# A nanobody against the molybdopterin synthase sulfur carrier subunit

The starting design is a nanobody lying across strands and loops of the molybdopterin synthase sulfur carrier subunit from Ferrovum. All structures and binding effects described here come from computation, not experiment.

Target: MDMKILYFGRFQDIFGRTERIPSRYPNQTVGELLDELRARSPATREALSRPFRVALNQTILVEETVVLRDEDEVALIPPVTGG

Starting nanobody: EVQLLESGGGLVQPGGSLRLSCAASGRTFSIDAMGWFRQAPGKGREFVATISWEDGRTYYGDSVKGRFTISRDNSKNTAYLQMNSLRAEDTAVYYCAADDGEGGVLLDEEDADYWGQGTQVTVSS

Numbering runs sequentially along each chain, not by an antibody scheme. In CDR2, Tyr59 covers the target's Phe8, Ala55, Gln58, Ile60, Ala75 and Ile77, while framework Tyr60 pairs backbones with target Gln58 and Ile60. In CDR3, Val105 and Leu107 meet target Ile77. Binder Arg57 and Asp108 form salt bridges with target Glu73 and Arg53, respectively. Each mutant is compared with the parent sequence, the best design so far, which only an improvement replaces.

## CDR2 and the end of CDR3

The first mutant combines R57F, T58K and E102D. Arg57 pairs with target Glu73, Thr58 hydrogen-bonds to target Gln58, and CDR3's Glu102 grazes target Val80. With these applied, predicted binding is reduced. Phe57 rests on target Leu6 and Phe8, Lys58 only brushes Gln58, and Asp102 has no lasting contact. The lost polar bonds probably outweigh the new packing.

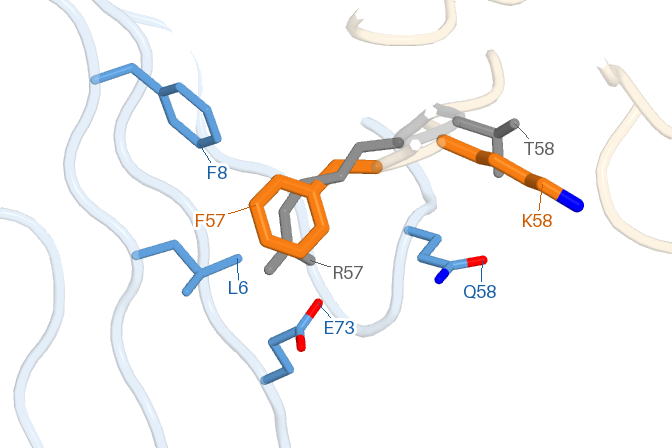
R57F and T58K, with old side chains gray, new ones orange, and target Leu6, Phe8, Gln58 and Glu73 blue. The close-ups each come from a single predicted structure, whose polar contacts are dashed; some don't hold up in repeat predictions, and the text doesn't count them.

D111N neutralizes a CDR3 aspartate resting on target Val80. This mutant is expected to bind about as well as the parent sequence. Asn111 adds a hydrogen bond to Val80's backbone without evident benefit, so aspartate stays.

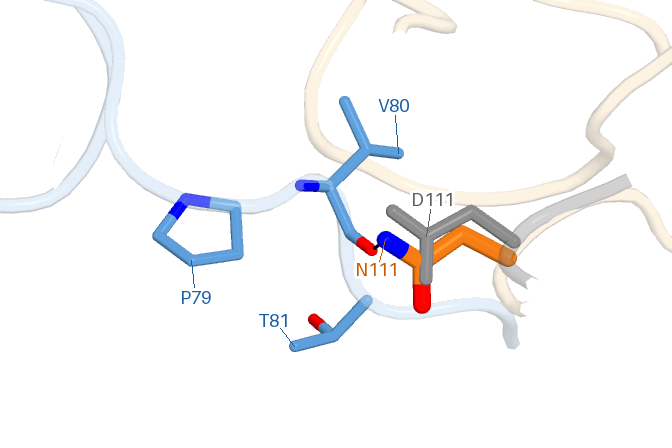
D111N beside target Pro79, Val80 and Thr81.

Y59S removes the ring covering the target's strands. In predicted binding it falls far below the parent sequence, and no reliable complex emerges. Serine is presumably too small and polar for this largely hydrophobic patch.

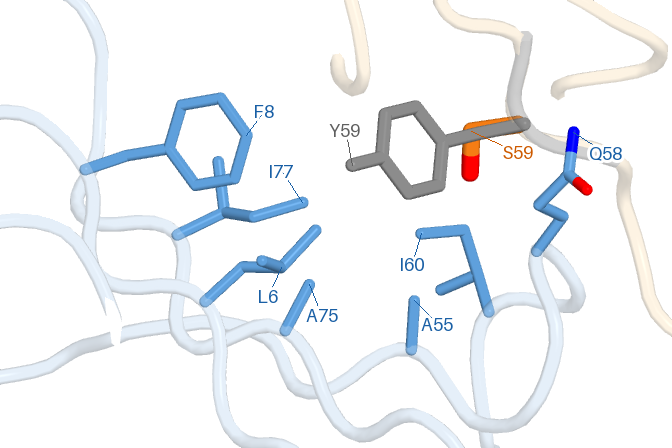
Y59S laid onto the parent's pose, near target Phe8, Ala55, Ile60 and Ile77.

R57F alone replaces the partner of target Glu73. The computed verdict is a greatly impaired binder, with uncertain placement. The salt bridge appears to help position CDR2.

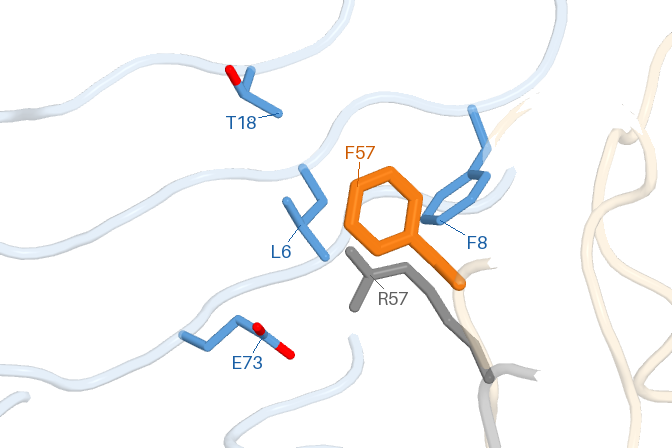
R57F near target Leu6, Phe8 and Glu73.

T58S, L107R and D111R come together. Thr58 bonds to target Gln58, Leu107 lies against target Arg53, Ile60 and Ile77, and Asp111 touches target Val80. With all three present, the modelled hold loosens sharply and no dependable pose remains. Positive charge beside Arg53 is a plausible cause, though not isolated.

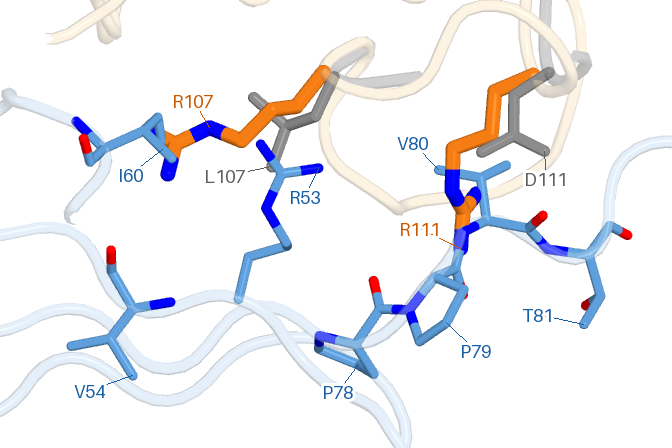
L107R and D111R laid onto the parent's pose, near target Arg53, Ile60 and Val80.

## In and around the hydrophobic face

G101D and V105P alter CDR3, where Gly101 has no stable contact and Val105 touches target Phe8 and Ile77. With both applied, predicted binding is enhanced, and both are carried forward. Pro105 keeps valine's contacts, while Asp101 skims target Val80 and Thr81. Either substitution might stiffen the loop.

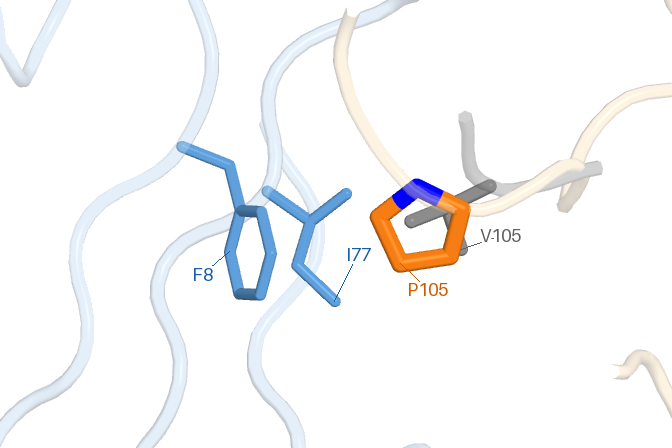
V105P beside target Phe8 and Ile77.

D55E lengthens a CDR2 residue with no persistent target contact. The mutant is predicted to bind much like the parent sequence and is not kept. Glu55 likewise finds no partner.

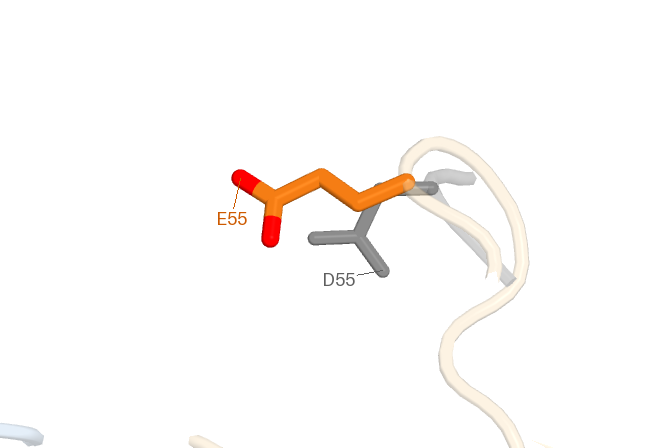
D55E, with no target residue close enough to draw.

L107F enlarges the side chain against target Arg53, Ile60 and Ile77. Its computed binding trails the parent sequence by a wide margin, and its placement is unreliable. The ring is probably too bulky here.

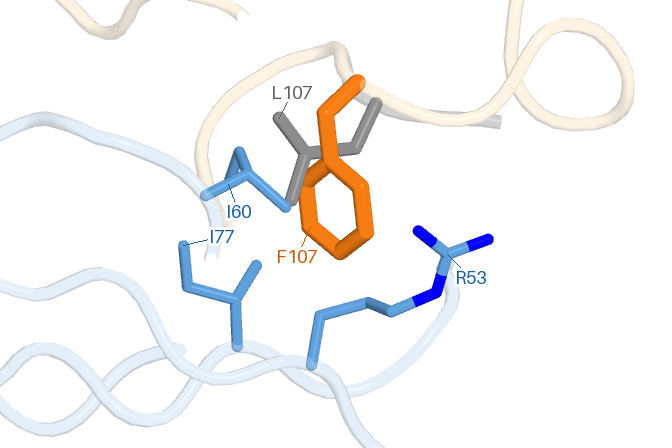
L107F near target Arg53, Ile60 and Ile77.

Y59I replaces the tyrosine now touching target Ala55, Gln58, Ile60, Ala75 and Ile77. The prediction is an impaired binder. Ile59 makes only glancing contacts, suggesting that hydrophobicity cannot replace the ring's reach.

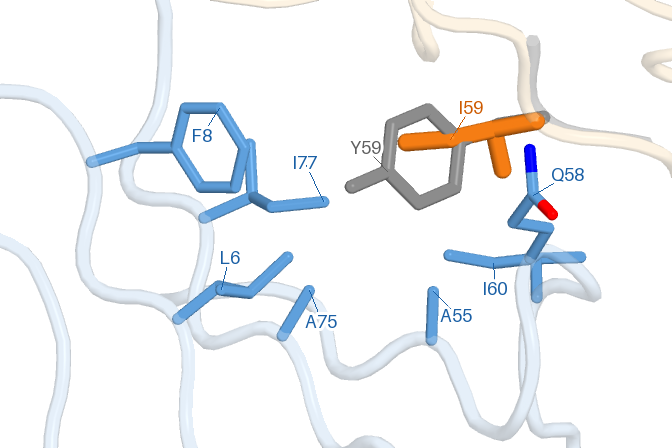
Y59I near target Ala55, Gln58, Ile60 and Ile77.

Y59L, D108W and D111H change that tyrosine, the partner of target Arg53, and an aspartate now hydrogen-bonded to the target backbone at Val80 and Thr81. Together they are expected to loosen the hold greatly. Leu59 retains only target Gln58, to which binder Thr58 loses its backbone hydrogen bond. Trp108 lies against target Arg53, Pro78 and Pro79, and His111 still bonds to Val80. The new packing apparently cannot repay the lost ring and salt bridge.

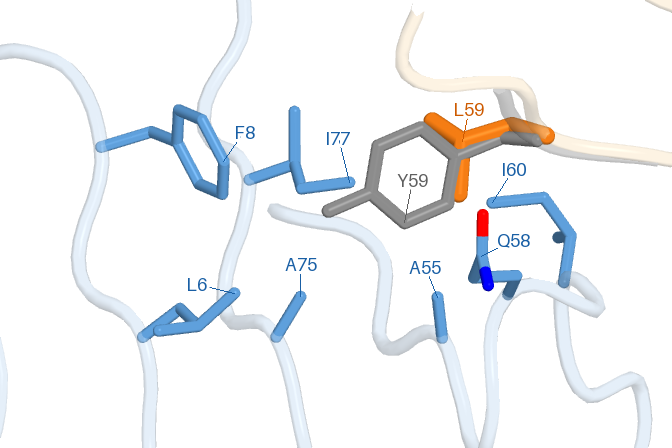
Y59L near target Ala55, Gln58, Ile60 and Ile77.

L107E and D108E alter the leucine and aspartate that meet target Arg53. With these applied, predicted binding is much reduced, and the complex has no trustworthy arrangement. A carboxylate against target Ile60 and Ile77 may be costly, although the longer Glu108 could also contribute.

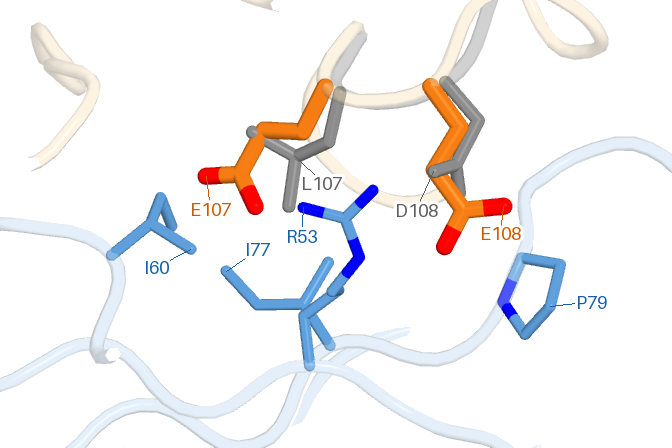
L107E and D108E laid onto the parent's pose, near target Arg53, Ile60 and Ile77.

D99W and P105Y replace a CDR3 aspartate without regular contacts and the proline on target Phe8 and Ile77. This mutant is expected to bind far less avidly than the parent sequence. It cannot be placed with confidence; either large ring might distort the loop.

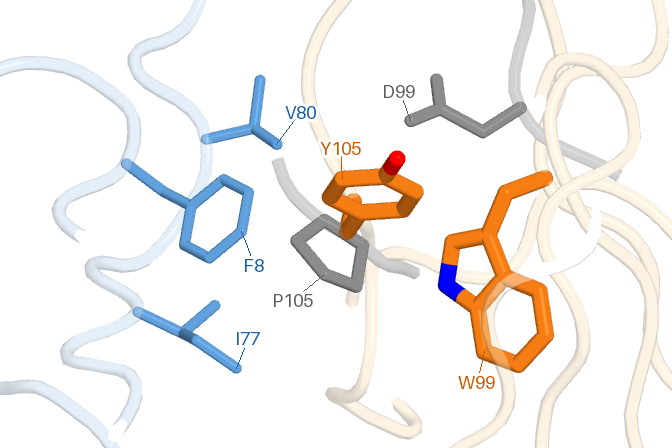
P105Y and D99W with target Phe8, Ile77 and Val80.

## The middle of CDR3 and the flanks of the interface

G104M adds a side chain where glycine grazes target Phe8 and Val80. Its predicted binding surpasses that of the parent sequence, and it is adopted. Met104 settles on target Phe8, Gly9, Pro78 and Val80, apparently filling vacant space, while binder Asp101 now rests on Val80.

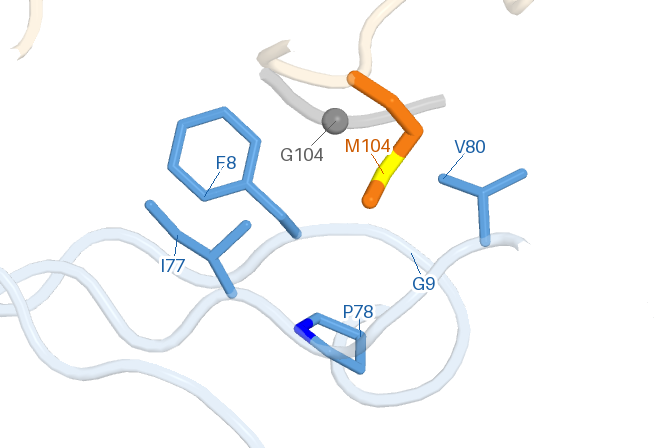
G104M among target Phe8, Gly9, Pro78 and Val80.

L107V shortens the residue against target Arg53, Ile60 and Ile77. The computed verdict is an improved binder, which becomes the parent sequence. Val107 keeps all three partners and binder Asp108 gains packing against Arg53, although binder Tyr59 leaves Ile60. A compact side chain may let the neighbouring salt bridge sit more snugly.

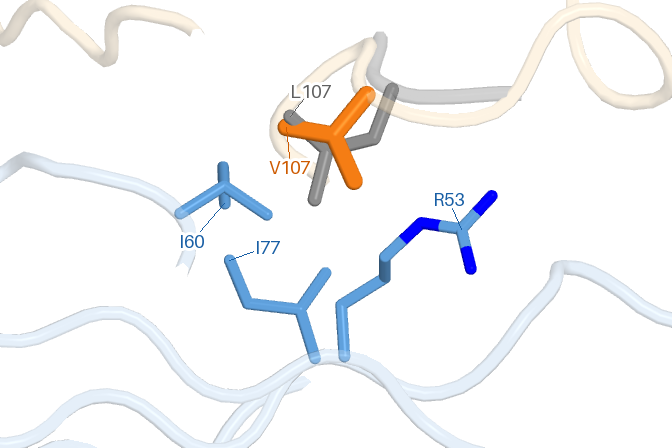
L107V near target Arg53, Ile60 and Ile77.

D32Y and R57F change a CDR1 residue without stable contacts and the partner of target Glu73. With both present, the modelled hold loosens. Tyr32 finds no partner, and Phe57 again trades the salt bridge for target Leu6 and Phe8, seemingly a poor exchange. The contacts do not explain why R57F alone costs more.

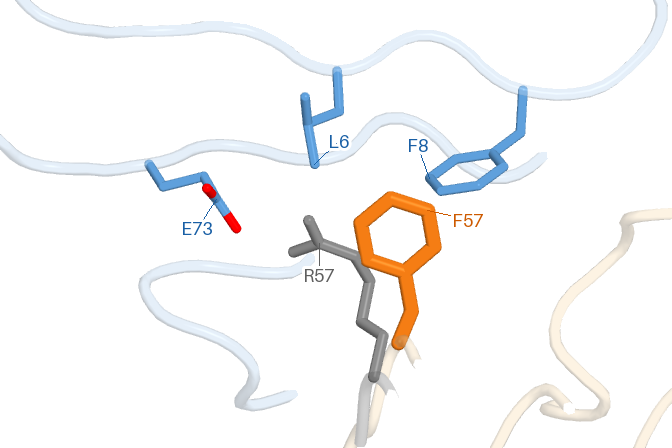
R57F beside target Leu6, Phe8 and Glu73.

D99S, G103D and M104Y all lie in CDR3. Asp99 lacks lasting contacts, Gly103 brushes target Phe8, and Met104 spans target Phe8, Gly9, Pro78 and Val80. With these applied, predicted binding is enhanced, and all three are kept. Asp103 forms a backbone-to-backbone hydrogen bond with target Gly9. Tyr104 covers target Gly9, Pro78, Pro79 and Val80 and bonds to the backbone of target Arg10. Binder Tyr59 regains Phe8, while Ser99 remains unengaged. The new hydrogen bonds plausibly help, but no single substitution can be credited.

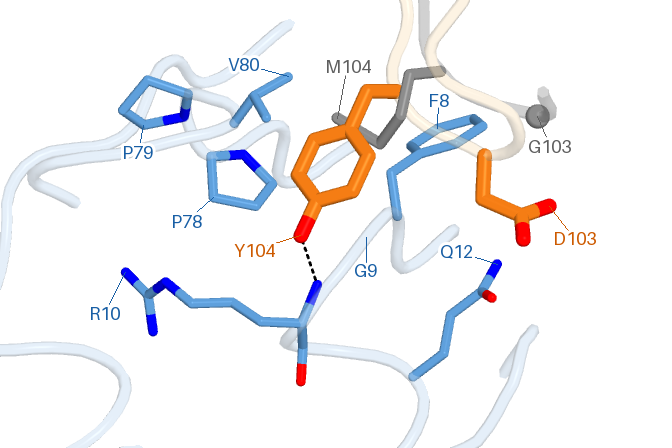
M104Y and G103D near target Gly9, Arg10, Pro78 and Val80.

W53S, R57L and S99D replace the partner of target Glu73 and two unengaged binder residues, CDR2's Trp53 and CDR3's Ser99. Computed binding falls far short of the parent sequence. Leu57 merely skims target Phe8 and Gln58. The bonds to target Gly9 and Arg10 vanish, though binder Tyr104 gains one to target Pro78. Losing the salt bridge probably contributes, and position 99 may influence the loop's shape.

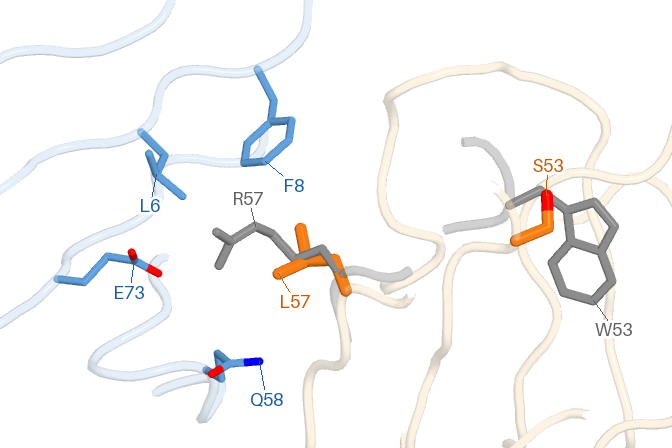
R57L and W53S with target Leu6, Phe8, Gln58 and Glu73.

## The whole interface

The best design carries D99S, G101D, G103D, G104Y, V105P and L107V, all in CDR3. It is predicted to bind far better than the starting design, through a confidently modelled interface.

Final nanobody: EVQLLESGGGLVQPGGSLRLSCAASGRTFSIDAMGWFRQAPGKGREFVATISWEDGRTYYGDSVKGRFTISRDNSKNTAYLQMNSLRAEDTAVYYCAASDDEDYPLVDEEDADYWGQGTQVTVSS

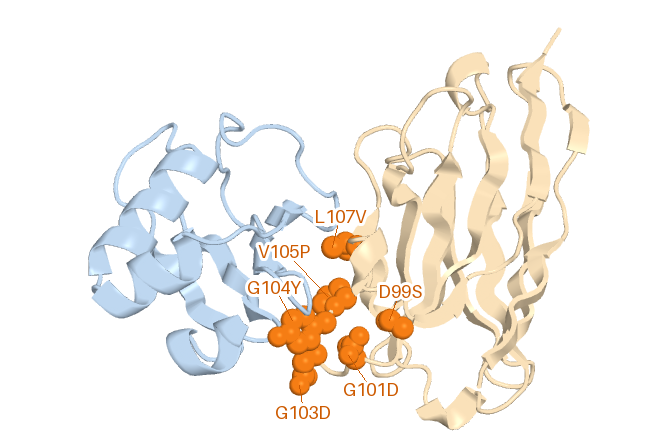
The final complex, with the target pale blue, the binder pale orange and side chains differing from the start as orange spheres.

The predictions favor a binder that covers the target's hydrophobic strands with tyrosine at 59 and compact nonpolar residues at 105 and 107. Binder Arg57 and Asp108 supply salt bridges to target Glu73 and Arg53, while binder Thr58 and Tyr60 hydrogen-bond to the target's Gln58 loop. Position 104 benefits from a large side chain reaching target Gly9, Pro78 and Val80, with the best result coming from tyrosine alongside binder Asp103 and Ser99.

They disfavor smaller residues at binder position 59, hydrophobic replacements for Arg57, and an aromatic ring at 107. Charge at 107, a large ring at 105 and replacement of Asp108 also look best avoided, although these appear only in combination with other substitutions.